Q: What is the target, and where does the binder sit on it?

A: It is an SCP2 domain-containing protein from Pseudomonadota, possibly just one domain of it. The binder, a nanobody, sits on a largely helical surface and its neighbouring loops.

Q: Here is the target: MIEKLPELVNNNEALIRRGRWLNDVFLVEVGEIQYLVHVAAGRVECVETGPFVMPSWTFAIRGSEATWTRFWQSVPAPGDNDLFALRKTGEMTIEGNLKPFMANLIYVKEVLAMPRLLDDKT

And here is the starting nanobody: EVQLLESGGGEVQPGGSLRLSCAASGFTFSDYYMSWYRQAPGKQREWVSTILPSGFTLYAESVKGRFTISRDNAKNTLYLQMSSLRAEDTAVYYCARITEDYDYDDLRFDKVWGQGTLVTVKP

The predicted pose of the binder on its target:
Amino acid sequence: MIEKLPELVNNNEALIRRGRWLNDVFLVEVGEIQYLVHVAAGRVECVETGPFVMPSWTFAIRGSEATWTRFWQSVPAPGDNDLFALRKTGEMTIEGNLKPFMANLIYVKEVLAMPRLLDDKT
Amino acid sequence: EVQLLESGGGEVQPGGSLRLSCAASGFTFSDYYMSWYRQAPGKQREWVSTILPSGFTLYAESVKGRFTISRDNAKNTLYLQMSSLRAEDTAVYYCARITEDYDYDDLRFDKVWGQGTLVTVKP
């Protein structure tokens, strides 16, 4: 899922343009597996898969495997589609330097939603 | 109105090849993500391959190097060229049209399905 982000994002020119101001590394945690997503001017340059020893990232988005499975459905249920709704229920955490996250919120939400294209449970 | 009709399935020996087709109508074919899925008996439907409107292609690891997705926008037809077929490739293959749907704060992917075509790889 997350490992395919370079292919999914970098072939969507509108999405790249929406993220043109983001130049950061953010962490995504799916259960016990961590990923570092490297963004340069809205392109996902690479995704590193853990385990990591003391990784460096600007902001992190964490959830259980079950939570991300609901989020990644092709058409997720209300509440399962929204990072802040999941944060409010304690099913996701969002931490670190939130300035670049909030400044690029639509981009980050859409990047994290791109794996919904590949969902096979419909 | 939207119609997807798969064809080209059949029986084949291991190592053989088949070419599946999906005739599309009722929409502007070139504007959409198009995908192949498959469902083996007793299993959940699984993703096989996607082709973007740009022509960029994505493959499941289980078929990478053996299957080739393509599209002919002039003929409104999606293709799946399957080679080096194995017994585990036996399934009903489905064509899907995928629509990006941008609601406020909600990117989702709506799917419209074809009827399927059976591929059987006999030992």

How should I read the comparisons?

A: All structures and outcomes here are predicted by a model, with none measured in an experiment. Each mutant is compared with the parent sequence, meaning the best design so far. Numbering runs sequentially along each chain, without an antibody scheme.

Q: What does L to F at position 107, in CDR3, do?

A: It ranks far lower. The leucine rests against the target's E110 and A113, and its backbone hydrogen-bonds to R116. The mutant cannot be placed reliably, so its contacts are unknown, but a rigid ring may fit this spot poorly.

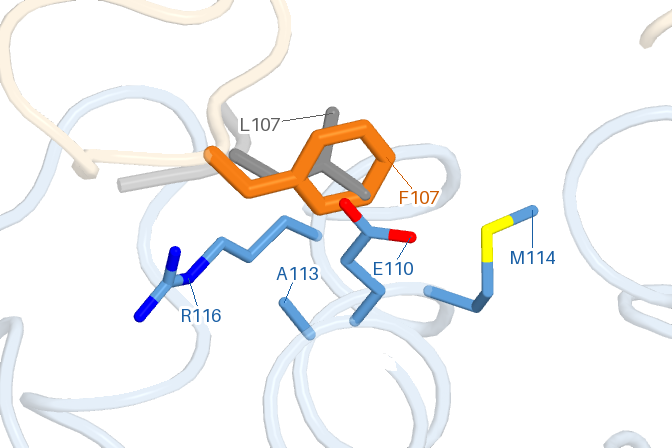
L to F at position 107, with the old side chain gray, the new one orange and target residues E110, A113, M114 and R116 blue. Each close-up shows one of several predicted models, with close polar atoms joined by dashes; the discussion ignores those that don't recur across predictions.

Q: And L to F at position 52, in CDR2?

A: This mutant ranks higher and becomes the parent sequence. Leucine meets only the target's N11, whereas phenylalanine also reaches L8 and L117, and the binder's L58 gains contact with L8 too. The broader ring probably covers those nonpolar side chains better.

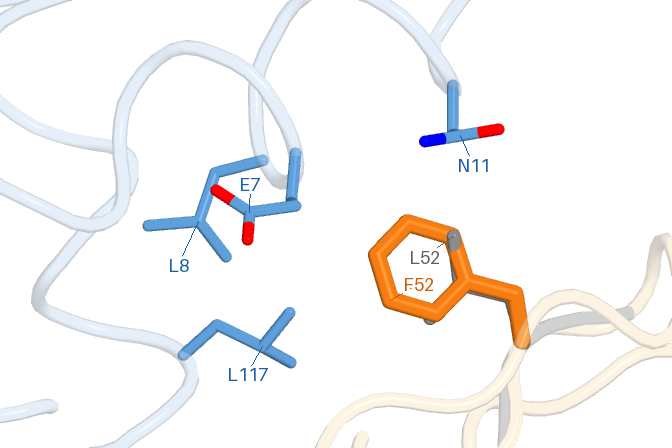
L to F at position 52, with target residues E7, L8, N11 and L117.

Q: How about F to I at position 52?

A: That is expected to hurt badly. No dependable binding arrangement emerges. Isoleucine is hydrophobic too, but shorter and branched near the backbone, so it may be unable to span the target's L8, N11 and L117.

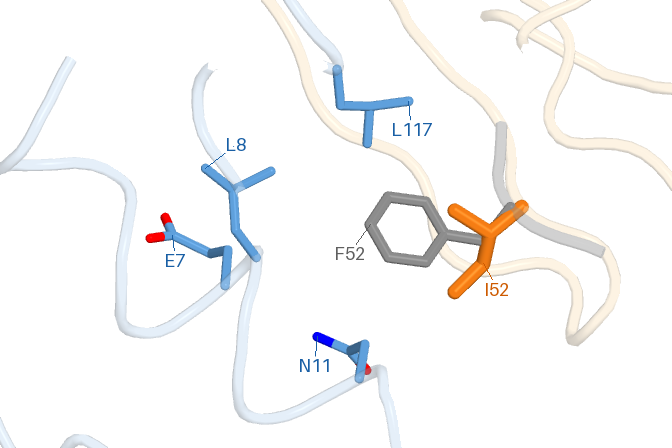
F to I at position 52, overlaid on the parent's pose, with target residues E7, L8, N11 and L117.

Q: What happens with L to Y at position 58, also in CDR2?

A: It ranks much worse. Tyrosine keeps leucine's contacts with the target's E7, L8 and L118 and adds K4. However, the binder's W47 loses K4, and its Y102 and K111 lose hydrogen bonds to the target's R18 and D119 backbone, respectively. The extra bulk may shift the wider interface.

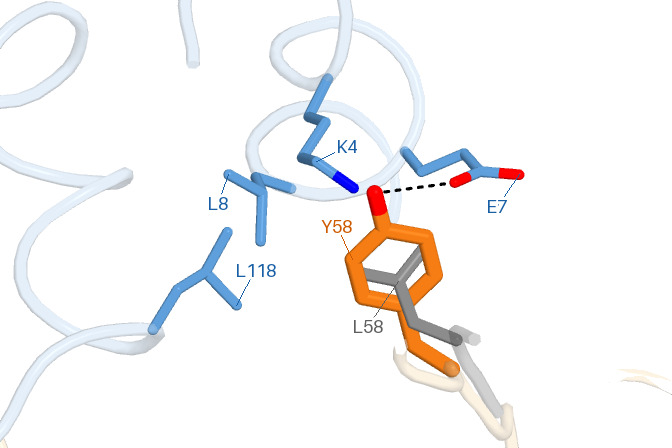
L to Y at position 58, with target residues K4, E7, L8 and L118.

Q: What about F to N at position 52?

A: The mutant underperforms in silico. Asparagine hydrogen-bonds to the backbone of the target's N11 but gives up the ring's packing against L8, N11 and L117. The polar bond apparently cannot replace that coverage.

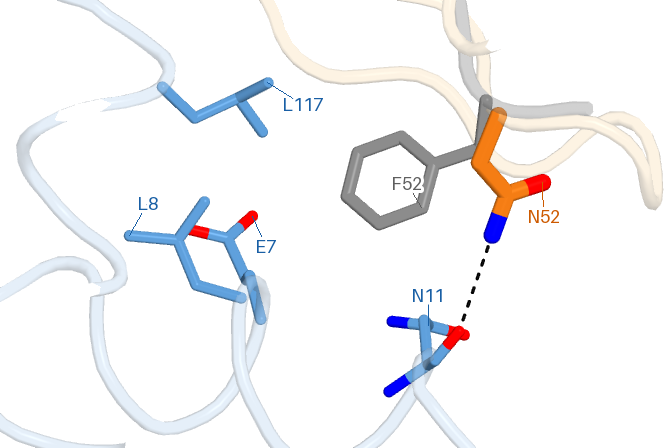
F to N at position 52, with target residues E7, L8, N11 and L117.

Q: How does K to N at position 111, in CDR3, fare?

A: It ranks far lower. Lysine donates hydrogen bonds to the target's S74 and the backbone of D119, both in loops. Asparagine may be too short to bridge them, though the mutant's placement is too uncertain to tell.

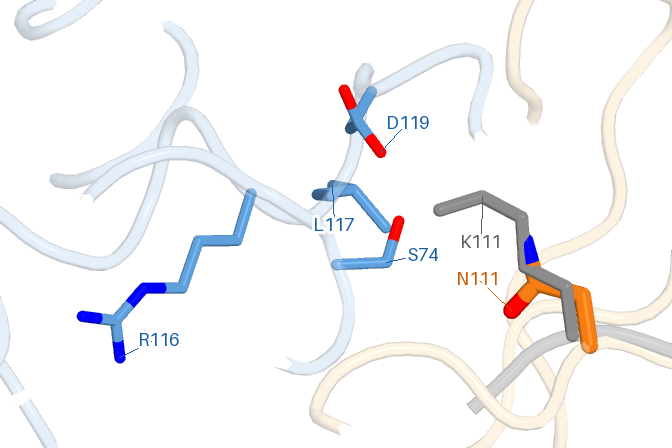
K to N at position 111, overlaid on the parent's pose, with target residues S74, R116, L117 and D119.

Q: And T to F at position 50, in CDR2?

A: This mutation is expected to hurt. Threonine only grazes the target's L118. Phenylalanine lies against L117 and L118, but the binder's L58 loses the target's L8, suggesting that the ring gains its contacts at a neighbour's expense.

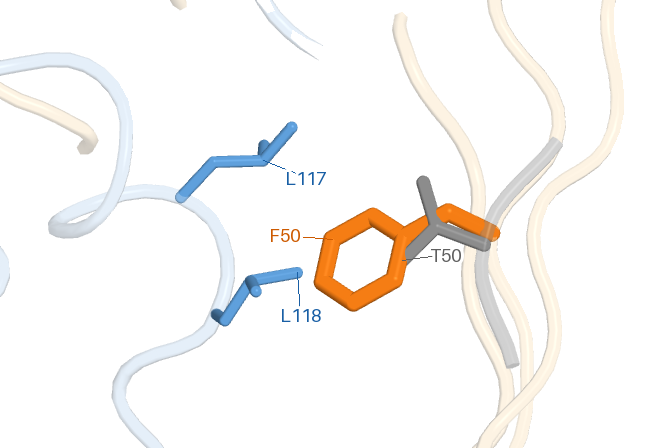
T to F at position 50, with target residues L117 and L118.

Q: What does S to N at position 54, in CDR2, do?

A: It outperforms the parent sequence in silico and is carried forward alongside F52. Serine has no lasting target contact, while asparagine hydrogen-bonds to the target's N11. The longer amide's reach plausibly explains the gain, even though the binder's K64 now lies near the target's similarly charged K4.

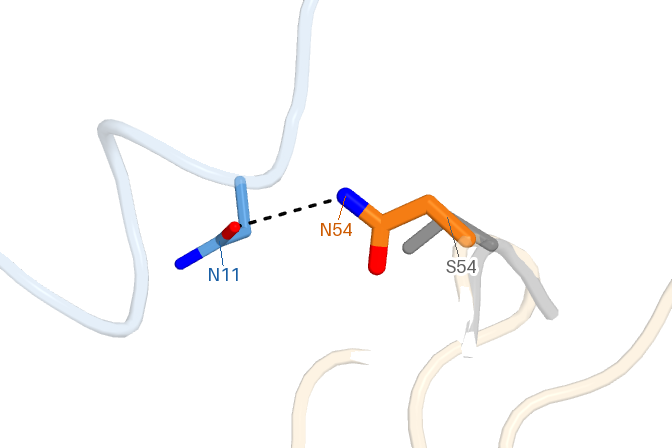
S to N at position 54, with target residue N11.

Q: How about F to K at position 56, in the same loop?

A: The rank is essentially unchanged, so F56 stays. Lysine lies against the target's E7 and N11, as the ring does. Elsewhere, the binder's E61 gains a salt bridge to K4 and its K111 a hydrogen bond to the L117 backbone, while its F52 loses L117. These shifts may cancel out.

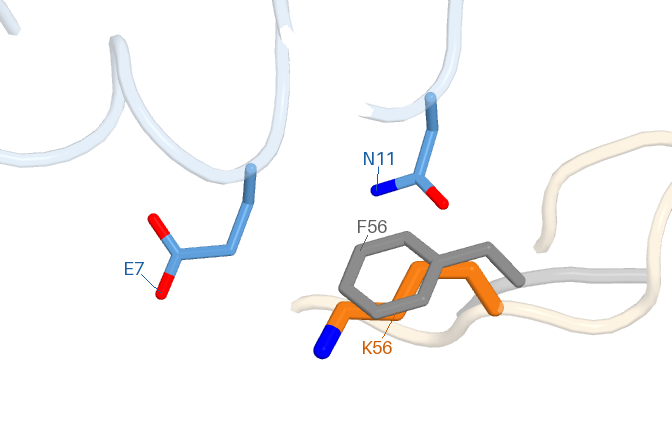
F to K at position 56, with target residues E7 and N11.

Q: What if CDR3 takes E to A at position 100, D to G at position 105 and D to E at position 110 together?

A: The combination ranks better and becomes the parent sequence. Position 100 gives up its hydrogen bond to the target's N12, which the binder's Y102 now bonds to. Position 105 still only brushes the target's I106 and K109, and now its E110, while binder position 110 stays marginally in touch with V75. The binder's Y37 loses packing against D119 and D120. Shedding negative charge or loosening the loop might help, but no single mutation can be credited.

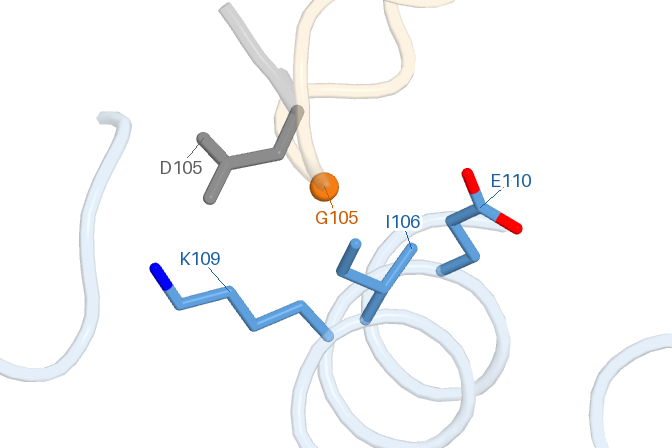
D to G at position 105, with target residues I106, K109 and E110.

Q: What about Y to K at position 33, in CDR1, with T to S at position 50 and F to M at position 56?

A: Together they rank far worse. In the parent sequence, Y33 rests on the target's L117, T50 skims L117 and L118, and F56 covers E7 and N11. The mutant has no trustworthy placement. A charge beside L117 could be unfavourable, but the three effects cannot be separated.

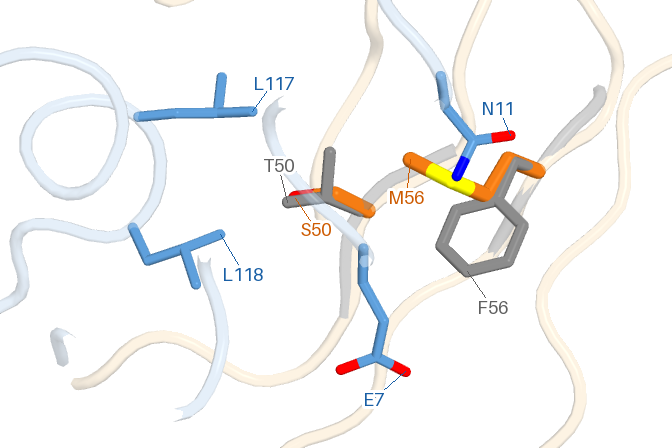
F to M at position 56 and T to S at position 50, overlaid on the parent's pose, with target residues E7, N11, L117 and L118.

Q: How does F to I at position 52 fare in the current parent sequence?

A: It ranks lower here too. Isoleucine hardly reaches the target's N11 and misses L8 and L117, which supports the idea that the ring's reach matters. The binder's W47, Y59 and E61 gain contacts with the target's K4, apparently without making up the loss.

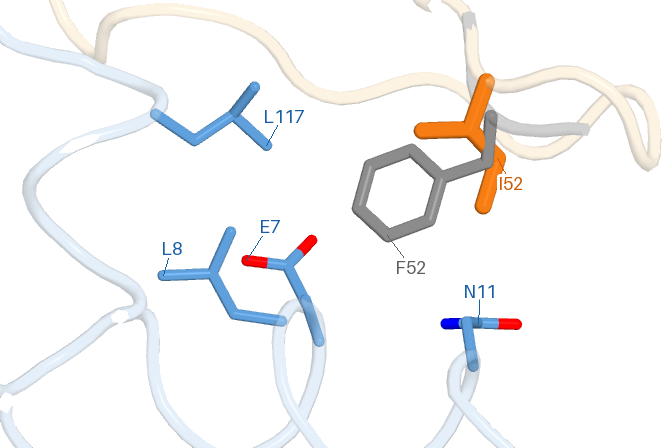
F to I at position 52, with target residues E7, L8, N11 and L117.

Q: And Y to W at position 59, in CDR2?

A: It ranks about level, and Y59 is retained. Tyrosine only brushes the target's K4 and tryptophan makes no consistent contact, so there seems little to gain or lose.

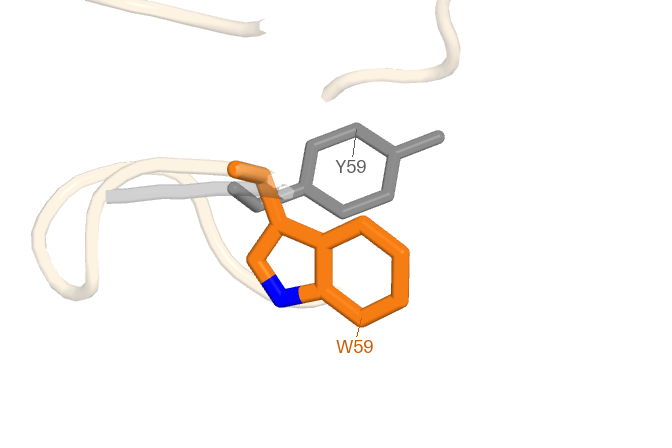
Y to W at position 59, with no target residue near enough to draw.

Q: What happens with L to R at position 107?

A: The mutant underperforms in silico. Arginine forms a salt bridge with the target's E110 and keeps the A113 contact and the backbone hydrogen bond to R116, but loses leucine's packing against E110 and M114. The binder's N54 and Y102 also lose their hydrogen bonds to N11 and N12. Given the phenylalanine result, a compact aliphatic side chain seems to suit this spot.

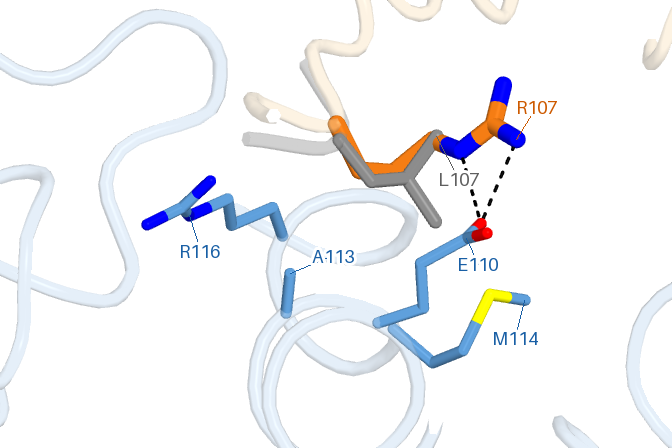
L to R at position 107, with target residues E110, A113, M114 and R116.

Q: What does Y to R at position 33 do?

A: It is expected to hurt greatly. Arginine still touches the target's L117, and the binder's Y37 gains contact with D120 and hydrogen bonds to the L117 and L118 backbones. Yet the binder's F52 loses L8 and L117, and its N54 loses the bond to N11. A flexible, charged side chain here may unsettle CDR2.

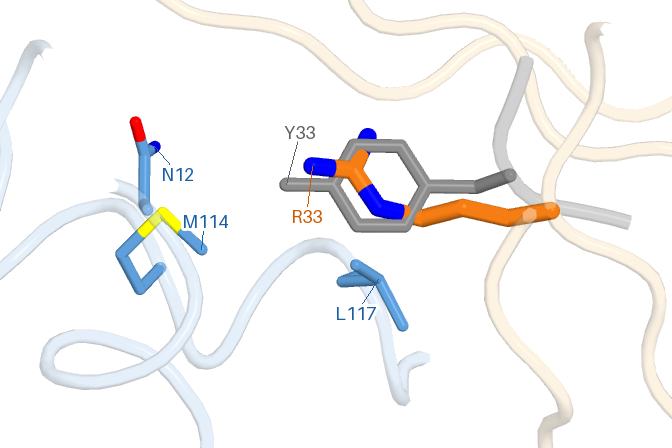
Y to R at position 33, with target residues N12, M114 and L117.

Q: Which design is best overall?

A: It carries L to F at position 52, S to N at position 54, E to A at position 100, D to G at position 105 and D to E at position 110. It ranks far higher than the start, with a confidently predicted interface.

Its sequence is: EVQLLESGGGEVQPGGSLRLSCAASGFTFSDYYMSWYRQAPGKQREWVSTIFPNGFTLYAESVKGRFTISRDNAKNTLYLQMSSLRAEDTAVYYCARITADYDYGDLRFEKVWGQGTLVTVKP

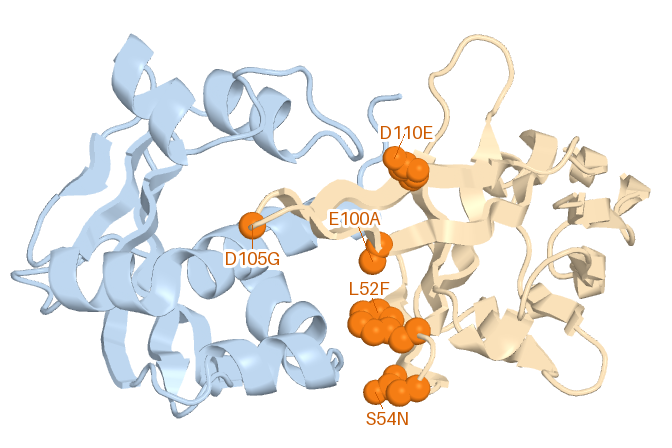
The final complex, with the target pale blue, the binder pale orange and side chains that differ from the start as orange spheres.

Q: So what does this target want from a binder?

A: The predictions favor well-fitted nonpolar contacts edged by hydrogen bonds. On the binder, that means an aromatic F52 spanning the target's L8, N11 and L117, an amide at 54 reaching N11, and leucine at 107 against the target's E110, A113 and M114. They also favor keeping the binder's Y33 ring on L117, its L58 beside E7 and L118, and its long K111 reaching the D119 backbone. The three CDR3 mutations are favored as a set.

The binder's W47, I98 and F109 add hydrophobic contacts, and its D106 pairs with the target's R116, although no mutant probes them. Binder positions 56 and 59 look more tolerant.

The predictions disfavor larger rings at 50, 58 and 107, smaller side chains at 52, asparagine at 111, and arginine at 33 or 107. An added contact is not expected to help if it disrupts better ones elsewhere.